# Fitting an antibody to a ThsB TIR-like domain

An arginine projects from one of the target's helices, within reach of both the heavy chain (HC) and the light chain (LC) of an antibody Fv. The target is a Thoeris protein ThsB TIR-like domain-containing protein from Bacteroidota.

Target sequence: MPNRTGTYIAFAAEGGKNVTETDFRYYNLLKGWDKMKNREFKIVNSHDKIRLIRGWSSEPTIVRTLKERMKASKRFMLLVGDKTKLDDDYIPFEIEYAVKKCGLPVIICFVNERNRLTTKTYRTELDKLIPKTLRDLMKNKEVKTIHIPFRERIMSKALDDYDFNNMPNHSSGLYTEKVYDNLYDKGEI

Starting antibody: VH: QVQLVQSGAEVKKPGASVKVSCKASGYSSLFHFMNWVRQAPRQGLEWMGMIPAFINEARYAQKFKDRVTMTRDTSTSTVYMELSSLRSEDTAVYYCARTDDDDDDSDALGYWGQGTLVTVSS VL: DIVMTQTPLSLSVTPGQPASISCRSSESLLDSDGNNYLYWYLHKPGQPPQLLIYLASNRASGVPDRFSGSGSGTDFTLKISRVEAEDVGVYYCMQNLKLPLTFGGGTKVEIK

A model of the two together, with the target as the first chain:
């Protein structure tokens, strides 16, 4: 696709394979942030995913919709919750397609993390929350990523910094302490 | 290039079950659905159902939904179709078929297994 | 379910002459993305079906240019400009707009 805009968002925030109103809670929260008002997000909501899976409708298959949205996007953002995700979900397909077919960097946002994520503060227990498909791509250096908490200013910076033409430096990237110090007051994060 | 290799021919009695395997070899992605299509003697092609490569949520044609189960084993790149309560009219060649990983926008069934003859007779 | 109706049921063609097969769907196969989800297959005995045309009008890799597909919405046509002996078999249209996938009844093409 020659014309790419905005950010594709995928949800791995709650356990299990049912995408529900709960998954939209985090998206609705971030959409309410001032720095997100004029940003374009591409999303296939939980109701559309459920309807397409269960119904024999005239709508395209969910796979066709997901592919179109990812091909049209500059970057991929994965919202990650506090429970181990099952591989039996649309998320593995979305990750592999975004990375291997679309060449997108991945912003990994831990929805339950409020504190900075740097080489000094990142807890290896967070790795268990990342879907296996993405962990494998990171281990094999097939994707560039950046890990962030669910906070407005650092998310806005990640969205400004990274797209398919301006990749994170590392397969498992973290912002430095100085970046957080520049964005937030002492003690704030 | 993907090749689909199916398990061998089977002879079954009415009321039994059959489980046909379809193994993909070569590079394989998560971008496709494995479909099952059969052809009974002197009849046309009939779609039975499909299973996505990335989620264990098969979809079945209404005609078969109470008798067919499709499953996948990602560790071996193998999909299975099991048809229970066999009848003589289930005698057919069963094919697995899927999309091309390199041209996934077409949604065409471009790769087909060699077919598995299932004969149901007393 | 989308019903696919093929005509004729059989076709006997002198070698080198054209052939035309019609497929009509009970619902439009044109999606909002501008594509018609209609496919043509050739099925020869002892072989799996072979894809000829995808998305109504696109020739699959390796398929001779004497095969062409056309149509939109509910009416589709497969044309063979010069039928050859290797073209003998049963031709099927198929839709993949929505589940269940459905095939036409088939058109048997024979050489006179």
């Amino acid at each position: 696709m020659p014309n790419r805009t905005g950010t594709y968002i995928a949800f791995a925030a709650e356990g299990g394979k049912n995408v529900t109103e709960t998954d939209f809670r985090y998206y609705n929260l971030l959409k309410g942030w001032d720095k997100m008002k004029n940003r374009e997000f591409k999303i296939v909501n939980s109701h559309d995913k459920i309807r397409l899976i269960r119904g024999w409708s005239s709508e395209p298959t969910i796979v066709r919709t997901l592919k179109e949205r990812m091909k049209a996007s500059k970057r991929f953002m994965l919202l990650v919750g506090d429970k181990t995700k099952l591989d039996d979900d649309y998320i593995p397909f979305e990750i592999e397609y975004a990375v291997k077919k679309c060449g997108l960097p991945v912003i990994i946002c831990f929805v339950n993390e409020r504190n900075r994520l740097t080489t000094k503060t990142y807890r290896t227990e967070l790795d268990k929350l990342i879907p296996k498909t993405l962990r494998d791509l990171m281990k094999n250096k097939e994707v560039k990523t950046i890990h962030i908490p669910f906070r407005e200013r650092i998310m806005s910076k990640a969205l400004d910094d990274y797209d398919f033409n301006n990749m994170p430096n590392h397969s498992s990237g973290l912002y430095t302490e100085k970046v957080y110090d520049n964005l937030y007051d002492k003690g704030e994060i | 290039q993907v090749q689909l290799v199916q398990s061998g021919a089977e002879v079954k009695k009415p009321g039994a079950s059959v489980k046909v395997s379809c193994k993909a070899s070569g590079y394989s992605s998560l971008f496709h659905f494995m479909n099952w299509v059969r052809q009974a003697p002197r009849q046309g092609l009939e779609w039975m159902g499909m299973i996505p490569a990335f989620i264990n949520e098969a979809r079945y044609a209404q005609k078969f939904k109470d008798r067919v189960t499709m499953t996948r084993d990602t560790s071996t790149s193998t999909v299975y179709m099991e048809l229970s309560s066999l009848r003589s009219e289930d005698t057919a060649v069963y094919y697995c078929a899927r999309t091309d990983d390199d041209d996934d926008d077409s949604d065409a069934l471009g790769y087909w297994g060699q077919g598995t003859l299932v004969t149901v007779s007393s | 379910d989308i019903v696919m109706t093929q005509t004729p049921l059989s076709l006997s063609v002198t070698p080198g002459q054209p052939a035309s097969i019609s497929c009509r769907s009970s619902e439009s196969l044109l999606d909002s993305d501008g594509n018609n989800y209609l496919y043509w297959y050739l099925h020869k005995p002892g072989q799996p079906p072979q894809l000829l045309i995808y998305l109504a009008s696109n020739r699959a890799s390796g398929v001779p240019d004497r095969f062409s597909g056309s149509g939109s919405g509910t009416d589709f046509t497969l044309k063979i400009s010069r039928v050859e002996a290797e073209d003998v078999g049963v031709y099927y249209c198929m839709q993949n707009l929505k589940l269940p996938l459905t095939f036409g009844g088939g058109t048997k093409v024979e050489i006179k």

That arginine is R64. Binder residues always carry HC or LC, unprefixed residues belong to the target, and numbering runs sequentially along each chain. All structures here are computed, so every effect on binding is a prediction, not a measurement. Each trial edits the best design so far, called the incumbent.

## The basic helix and aromatic patch

Trial 1. Which tag fits HC D104G with LC N96T: better, worse or tie?

Prediction: Far worse. In the incumbent, HC D104 forms a salt bridge and a backbone hydrogen bond with K67, and LC N96 has a backbone hydrogen bond to R64. The variant cannot be placed reliably. Losing the charge pair may matter, but neither edit is isolated.

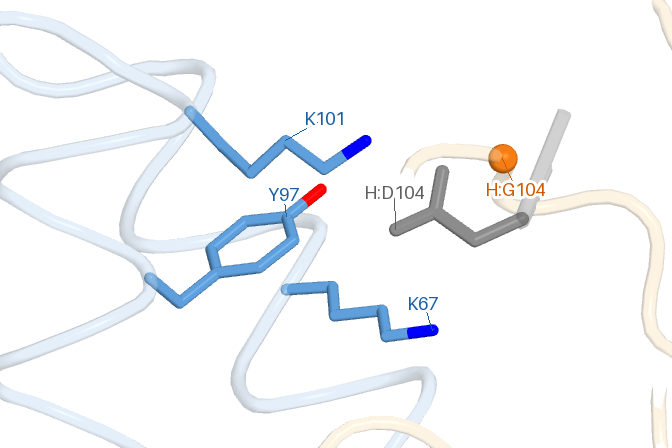
HC D104G is shown with the old side chain in gray, the new residue in orange, and target K67, Y97 and K101 in blue. Here and below, any dashes link polar atoms that lie close in one sampled model; the discussion ignores those that don't recur across predictions.

Trial 2. Could HC L30M/F54M weaken the interaction?

Prediction: Yes, severely. HC L30 rests against P92, F93 and E96, and HC F54 against V63, Y90 and F93. No dependable pose emerges with the methionines, whose flexible chains may fit this largely hydrophobic patch poorly.

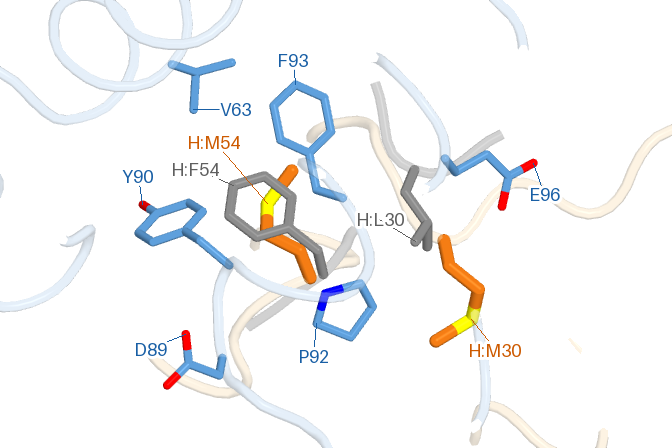
HC L30M/F54M near target V63, Y90, P92, F93 and E96.

Trial 3. Does HC L30V/D104G do anything to binding?

Prediction: Yes, it weakens it greatly. Valine shortens the side chain facing F93, and glycine removes the acid facing K67. Either could explain why the model finds no convincing arrangement.

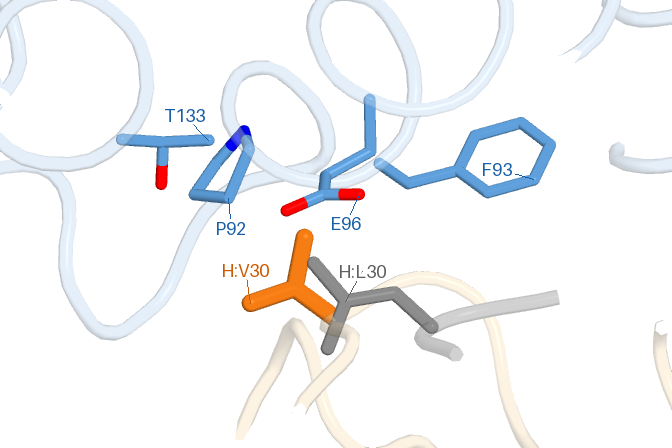
HC L30V near target P92, F93 and E96.

Trial 4. Does HC D107Y leave binding intact?

Prediction: No, it impairs binding. HC D107 pairs with R64, whose charge tyrosine cannot balance. The new pose is uncertain, but this lone edit suggests that the small acid matters.

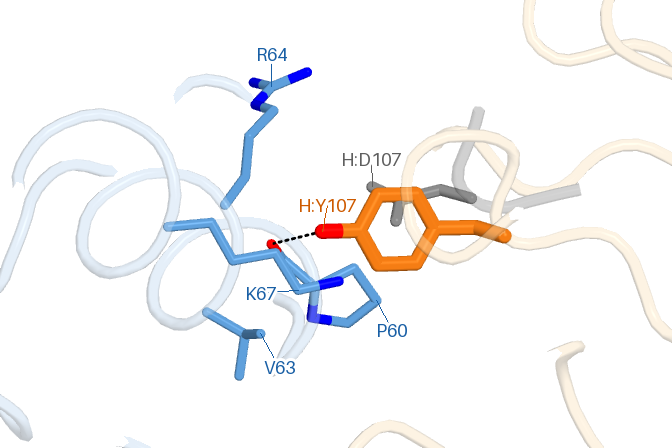
HC D107Y near target R64 and K67.

Trial 5. Is HC F33Y/D104E with LC P100L better, worse or a tie?

Prediction: Worse. Beforehand, HC F33 leans on V63, HC D104 pairs with K67, and LC P100 has no consistent contact. The variant's placement is unreliable, so the culprit is unknown, though retaining the negative charge evidently does not suffice.

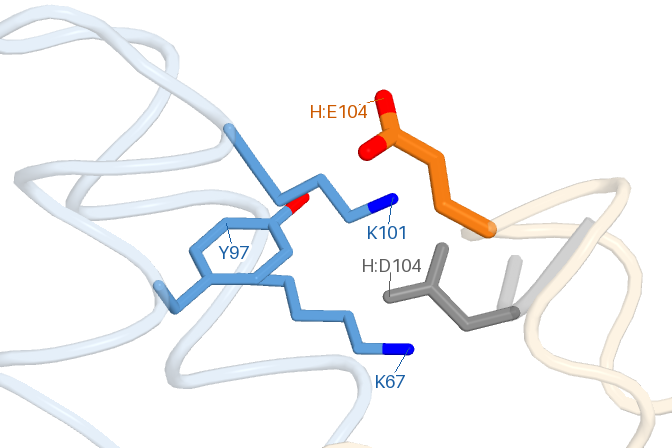
HC D104E near target K67, Y97 and K101.

Trial 6. Could HC D101T with LC D31T weaken the interaction?

Prediction: Unlikely; it should stay similar. HC T101 trades a backbone hydrogen bond to K101 for a hydrogen bond to K67, while LC position 31 remains without a steady partner. HC L30 loses its bond to E96, and HC N56 and HC R72 lose theirs to D88. Gains and losses may cancel, and the starting design stays.

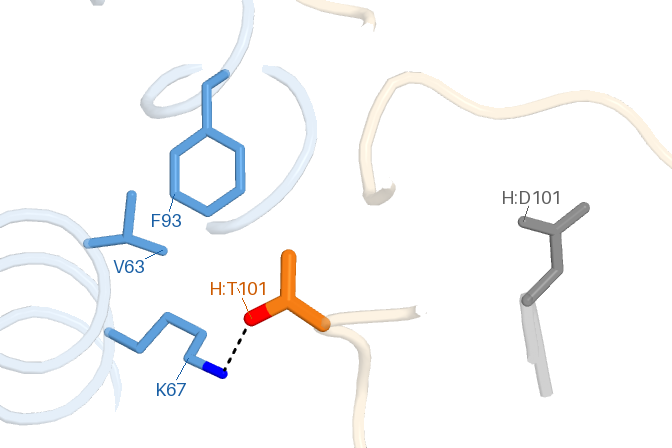
HC D101T near target V63, K67 and F93, with the old binder laid onto the new pose.

Trial 7. Does HC F31Y with LC D33N/N96Y affect binding at all?

Prediction: Yes, it strengthens it. HC Y31 keeps the packing on F93, E96 and Y97, though not on K101. LC N33 removes a negative charge beside E68. LC Y96 adds packing on P60 and retains the backbone bond to R64. Elsewhere, HC Y27 gains a hydrogen bond to E96, while HC CDR2 sheds some contacts. Reduced repulsion and new packing are plausible causes, and all three edits carry forward.

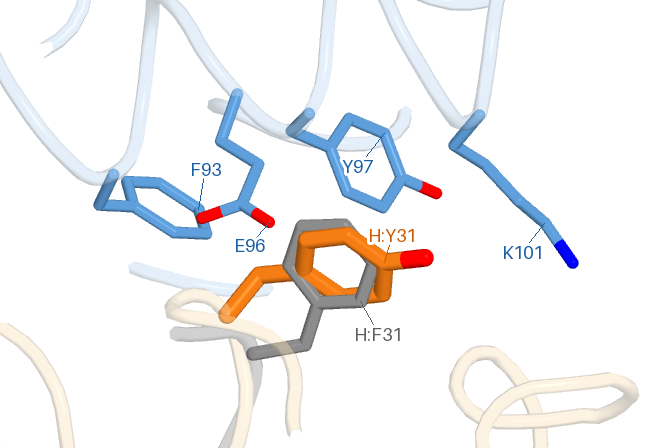
HC F31Y near target F93, E96, Y97 and K101.

Trial 8. Does binding hold up under HC S29G/D101R/D102R?

Prediction: No, it suffers. HC position 29 still grazes E96, HC position 102 keeps its backbone bond to K101, and HC R101 loses a faint contact with that lysine. Since contacts change little, the cost may come from placing positive charges near K100 and K101.

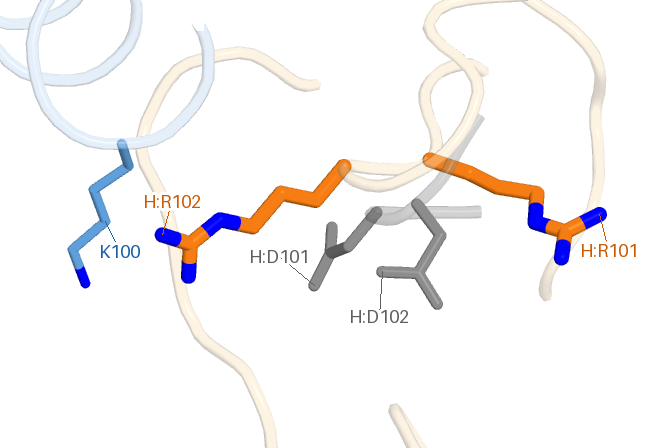
HC D101R/D102R near target K100.

## The acidic loop and the tryptophan's neighbors

Trial 9. Which tag suits HC E57K: better, worse or tie?

Prediction: Better. In the incumbent, HC E57 has no stable partner, whereas lysine lies against D88 and forms a salt bridge, a likely source of the gain. LC L99 also gains a backbone bond with S57, LC L97 loses one to R64, and Y97's hydrogen bond shifts from HC D105 to HC D104. The edit is kept.

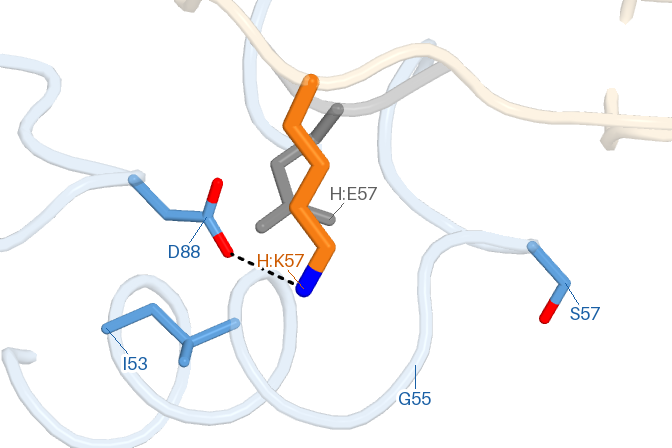
HC E57K near target I53, S57 and D88.

Trial 10. Could LC K98E weaken the interaction?

Prediction: Unlikely; it should strengthen it. Both side chains only brush S57 and P60, so direct contacts do not explain the gain. Neighboring LC L97 recovers its backbone bond to R64, perhaps reflecting a better-seated loop. This variant becomes the incumbent.

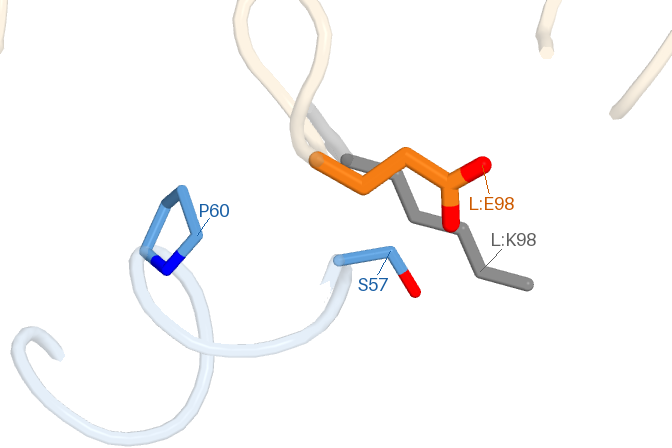
LC K98E near target S57 and P60.

Trial 11. Does HC R59K do anything to binding?

Prediction: Yes, it weakens it. Arginine touches G55 and forms a salt bridge with E59. Lysine preserves a hydrogen bond to the L52 backbone and meets W56 and E59, but lacks the bridge. Arginine's reach and geometry appear to matter beyond its charge.

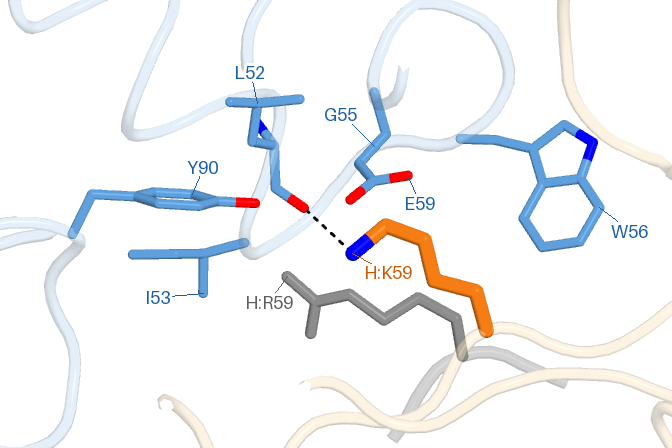
HC R59K near target L52, G55, W56 and E59.

Trial 12. Does LC D31Y leave binding intact?

Prediction: No, it impairs binding. Aspartate skims T61, while tyrosine presses against T61 and R64, and HC L30 regains its bond to E96. These added contacts leave the decline unexplained.

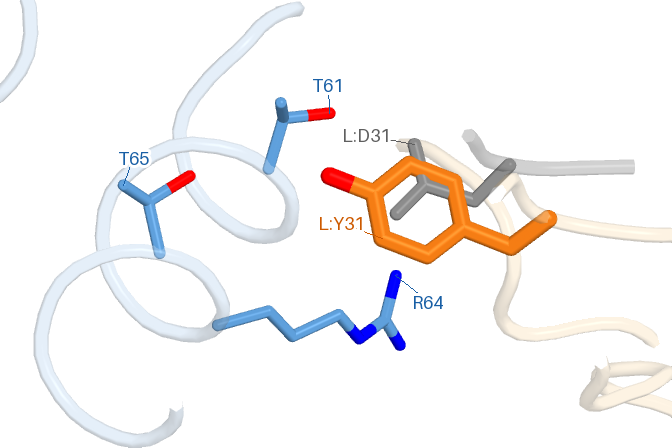
LC D31Y near target T61, R64 and T65.

Trial 13. Is HC Y31D with LC L99I better, worse or a tie?

Prediction: Worse. HC D31 keeps F93 and gains a salt bridge with K101, but gives up packing on E96 and Y97. LC I99 retains the backbone bond with S57 and adds W56 to its neighbors, while HC L30 gains contacts with P92 and E96. Losing the aromatic ring is the likelier cost, though it is not tested alone.

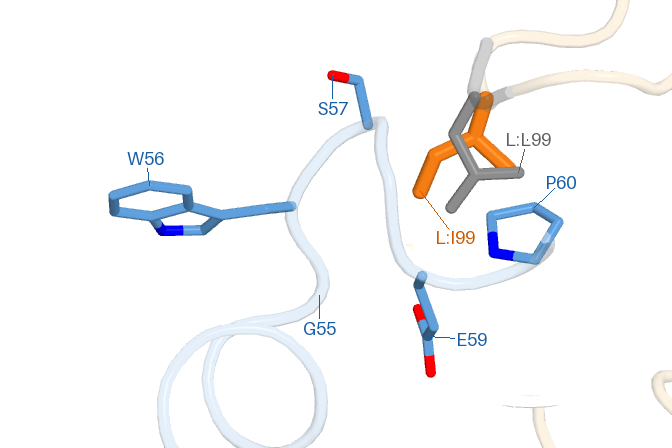
LC L99I near target W56, S57 and P60.

Trial 14. Could HC F33N/D101G with LC Y96R weaken the interaction?

Prediction: Yes, very substantially. The edits remove the HC F33 ring from V63 and Y90, the LC Y96 ring from P60, and an acid near K101. No trustworthy pose results. Lost packing and a positive charge beside R64 could both contribute.

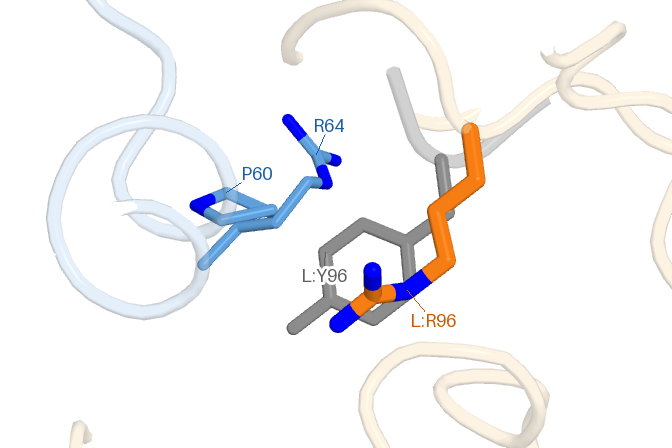
LC Y96R near target P60 and R64.

## The edges of the interface

Trial 15. Does HC A53L/I55N affect binding at all?

Prediction: Yes, it strengthens it. HC position 53 makes no lasting contact either way. HC N55 replaces isoleucine's packing on D88 and D89 with a hydrogen bond to the D89 backbone, plausibly a better match for this polar loop. HC L30 also bonds to E96, HC Y31 reaches K101, and HC F54 meets P92. Both edits carry forward, their separate contributions unknown.

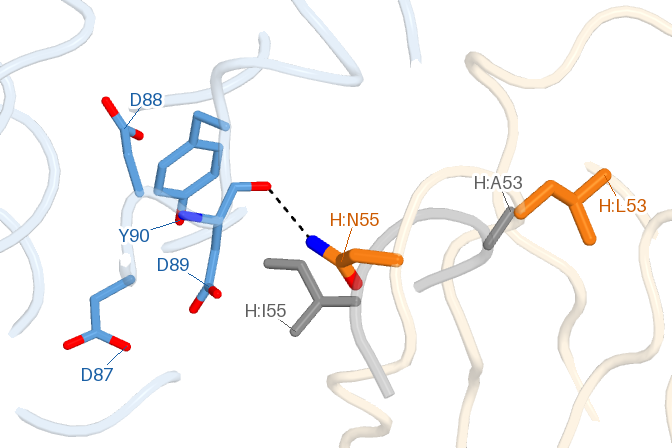
HC A53L/I55N near target D87, D88, D89 and Y90.

Trial 16. Does HC S29Y leave binding intact?

Prediction: Yes, essentially untouched. Serine scarcely reaches E96 and K100. Tyrosine settles against K100, but HC L30 loses its backbone bond to E96, possibly offsetting that gain. The incumbent stays.

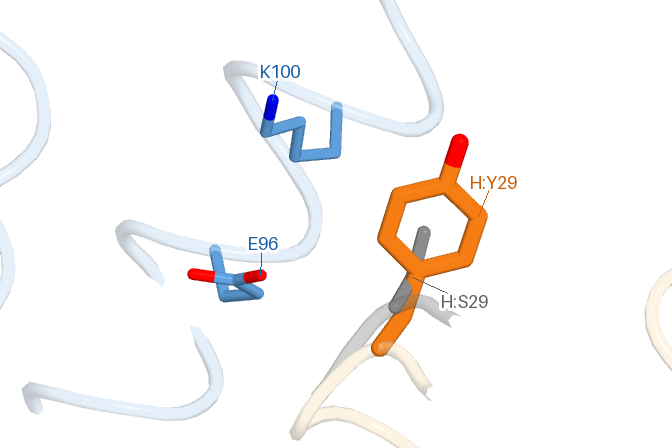
HC S29Y near target E96 and K100.

Trial 17. Which tag fits LC L99F: better, worse or tie?

Prediction: Tie. Phenylalanine preserves leucine's packing on W56 and P60 and its backbone bond with S57. Both it and HC F33 now touch E59, to no apparent benefit, so leucine remains.

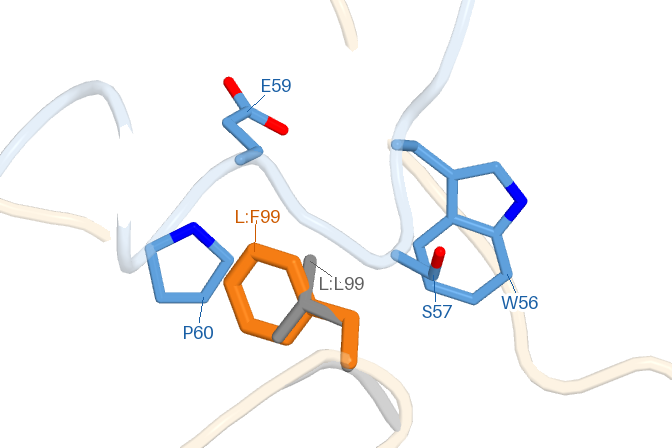
LC L99F near target W56, S57, E59 and P60.

## The whole interface

The overall best design comes from trial 15 and carries HC F31Y/A53L/I55N/E57K with LC D33N/N96Y/K98E. It is predicted to bind far better than the start, through a confidently modelled interface.

Final antibody: VH: QVQLVQSGAEVKKPGASVKVSCKASGYSSLYHFMNWVRQAPRQGLEWMGMIPLFNNKARYAQKFKDRVTMTRDTSTSTVYMELSSLRSEDTAVYYCARTDDDDDDSDALGYWGQGTLVTVSS VL: DIVMTQTPLSLSVTPGQPASISCRSSESLLDSNGNNYLYWYLHKPGQPPQLLIYLASNRASGVPDRFSGSGSGTDFTLKISRVEAEDVGVYYCMQYLELPLTFGGGTKVEIK

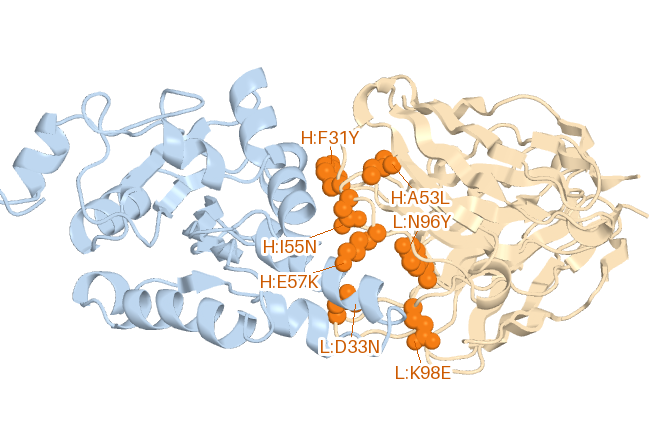
The final complex, with the target pale blue, the binder pale orange, and side chains that differ from the start as orange spheres.

The predictions favor an acidic HC CDR3 facing the target's basic residues: HC D107 at R64 and K67, HC D105 at K71, and HC D101 at K101. HC CDR2 faces acids instead, and does well with HC R59 at E59 and polar HC N55 at D89, the latter tested only alongside HC L53. HC K57 and LC E98 each help, although neither has a steady contact in the final model.

Between the charged regions, the models favor rings: HC Y31 and HC F54 around F93, HC F33 on V63, and LC Y96 on P60. HC L30 sits against E96, neutral LC N33 hydrogen-bonds to E68, and either leucine or phenylalanine at LC position 99 covers W56.

The predictions argue against tyrosine at HC position 107 or LC position 31, and against lysine at HC position 59. With less certainty, because those edits come in groups, they also discourage stripping acids from HC CDR3 or removing the aromatic rings that lie against the helices.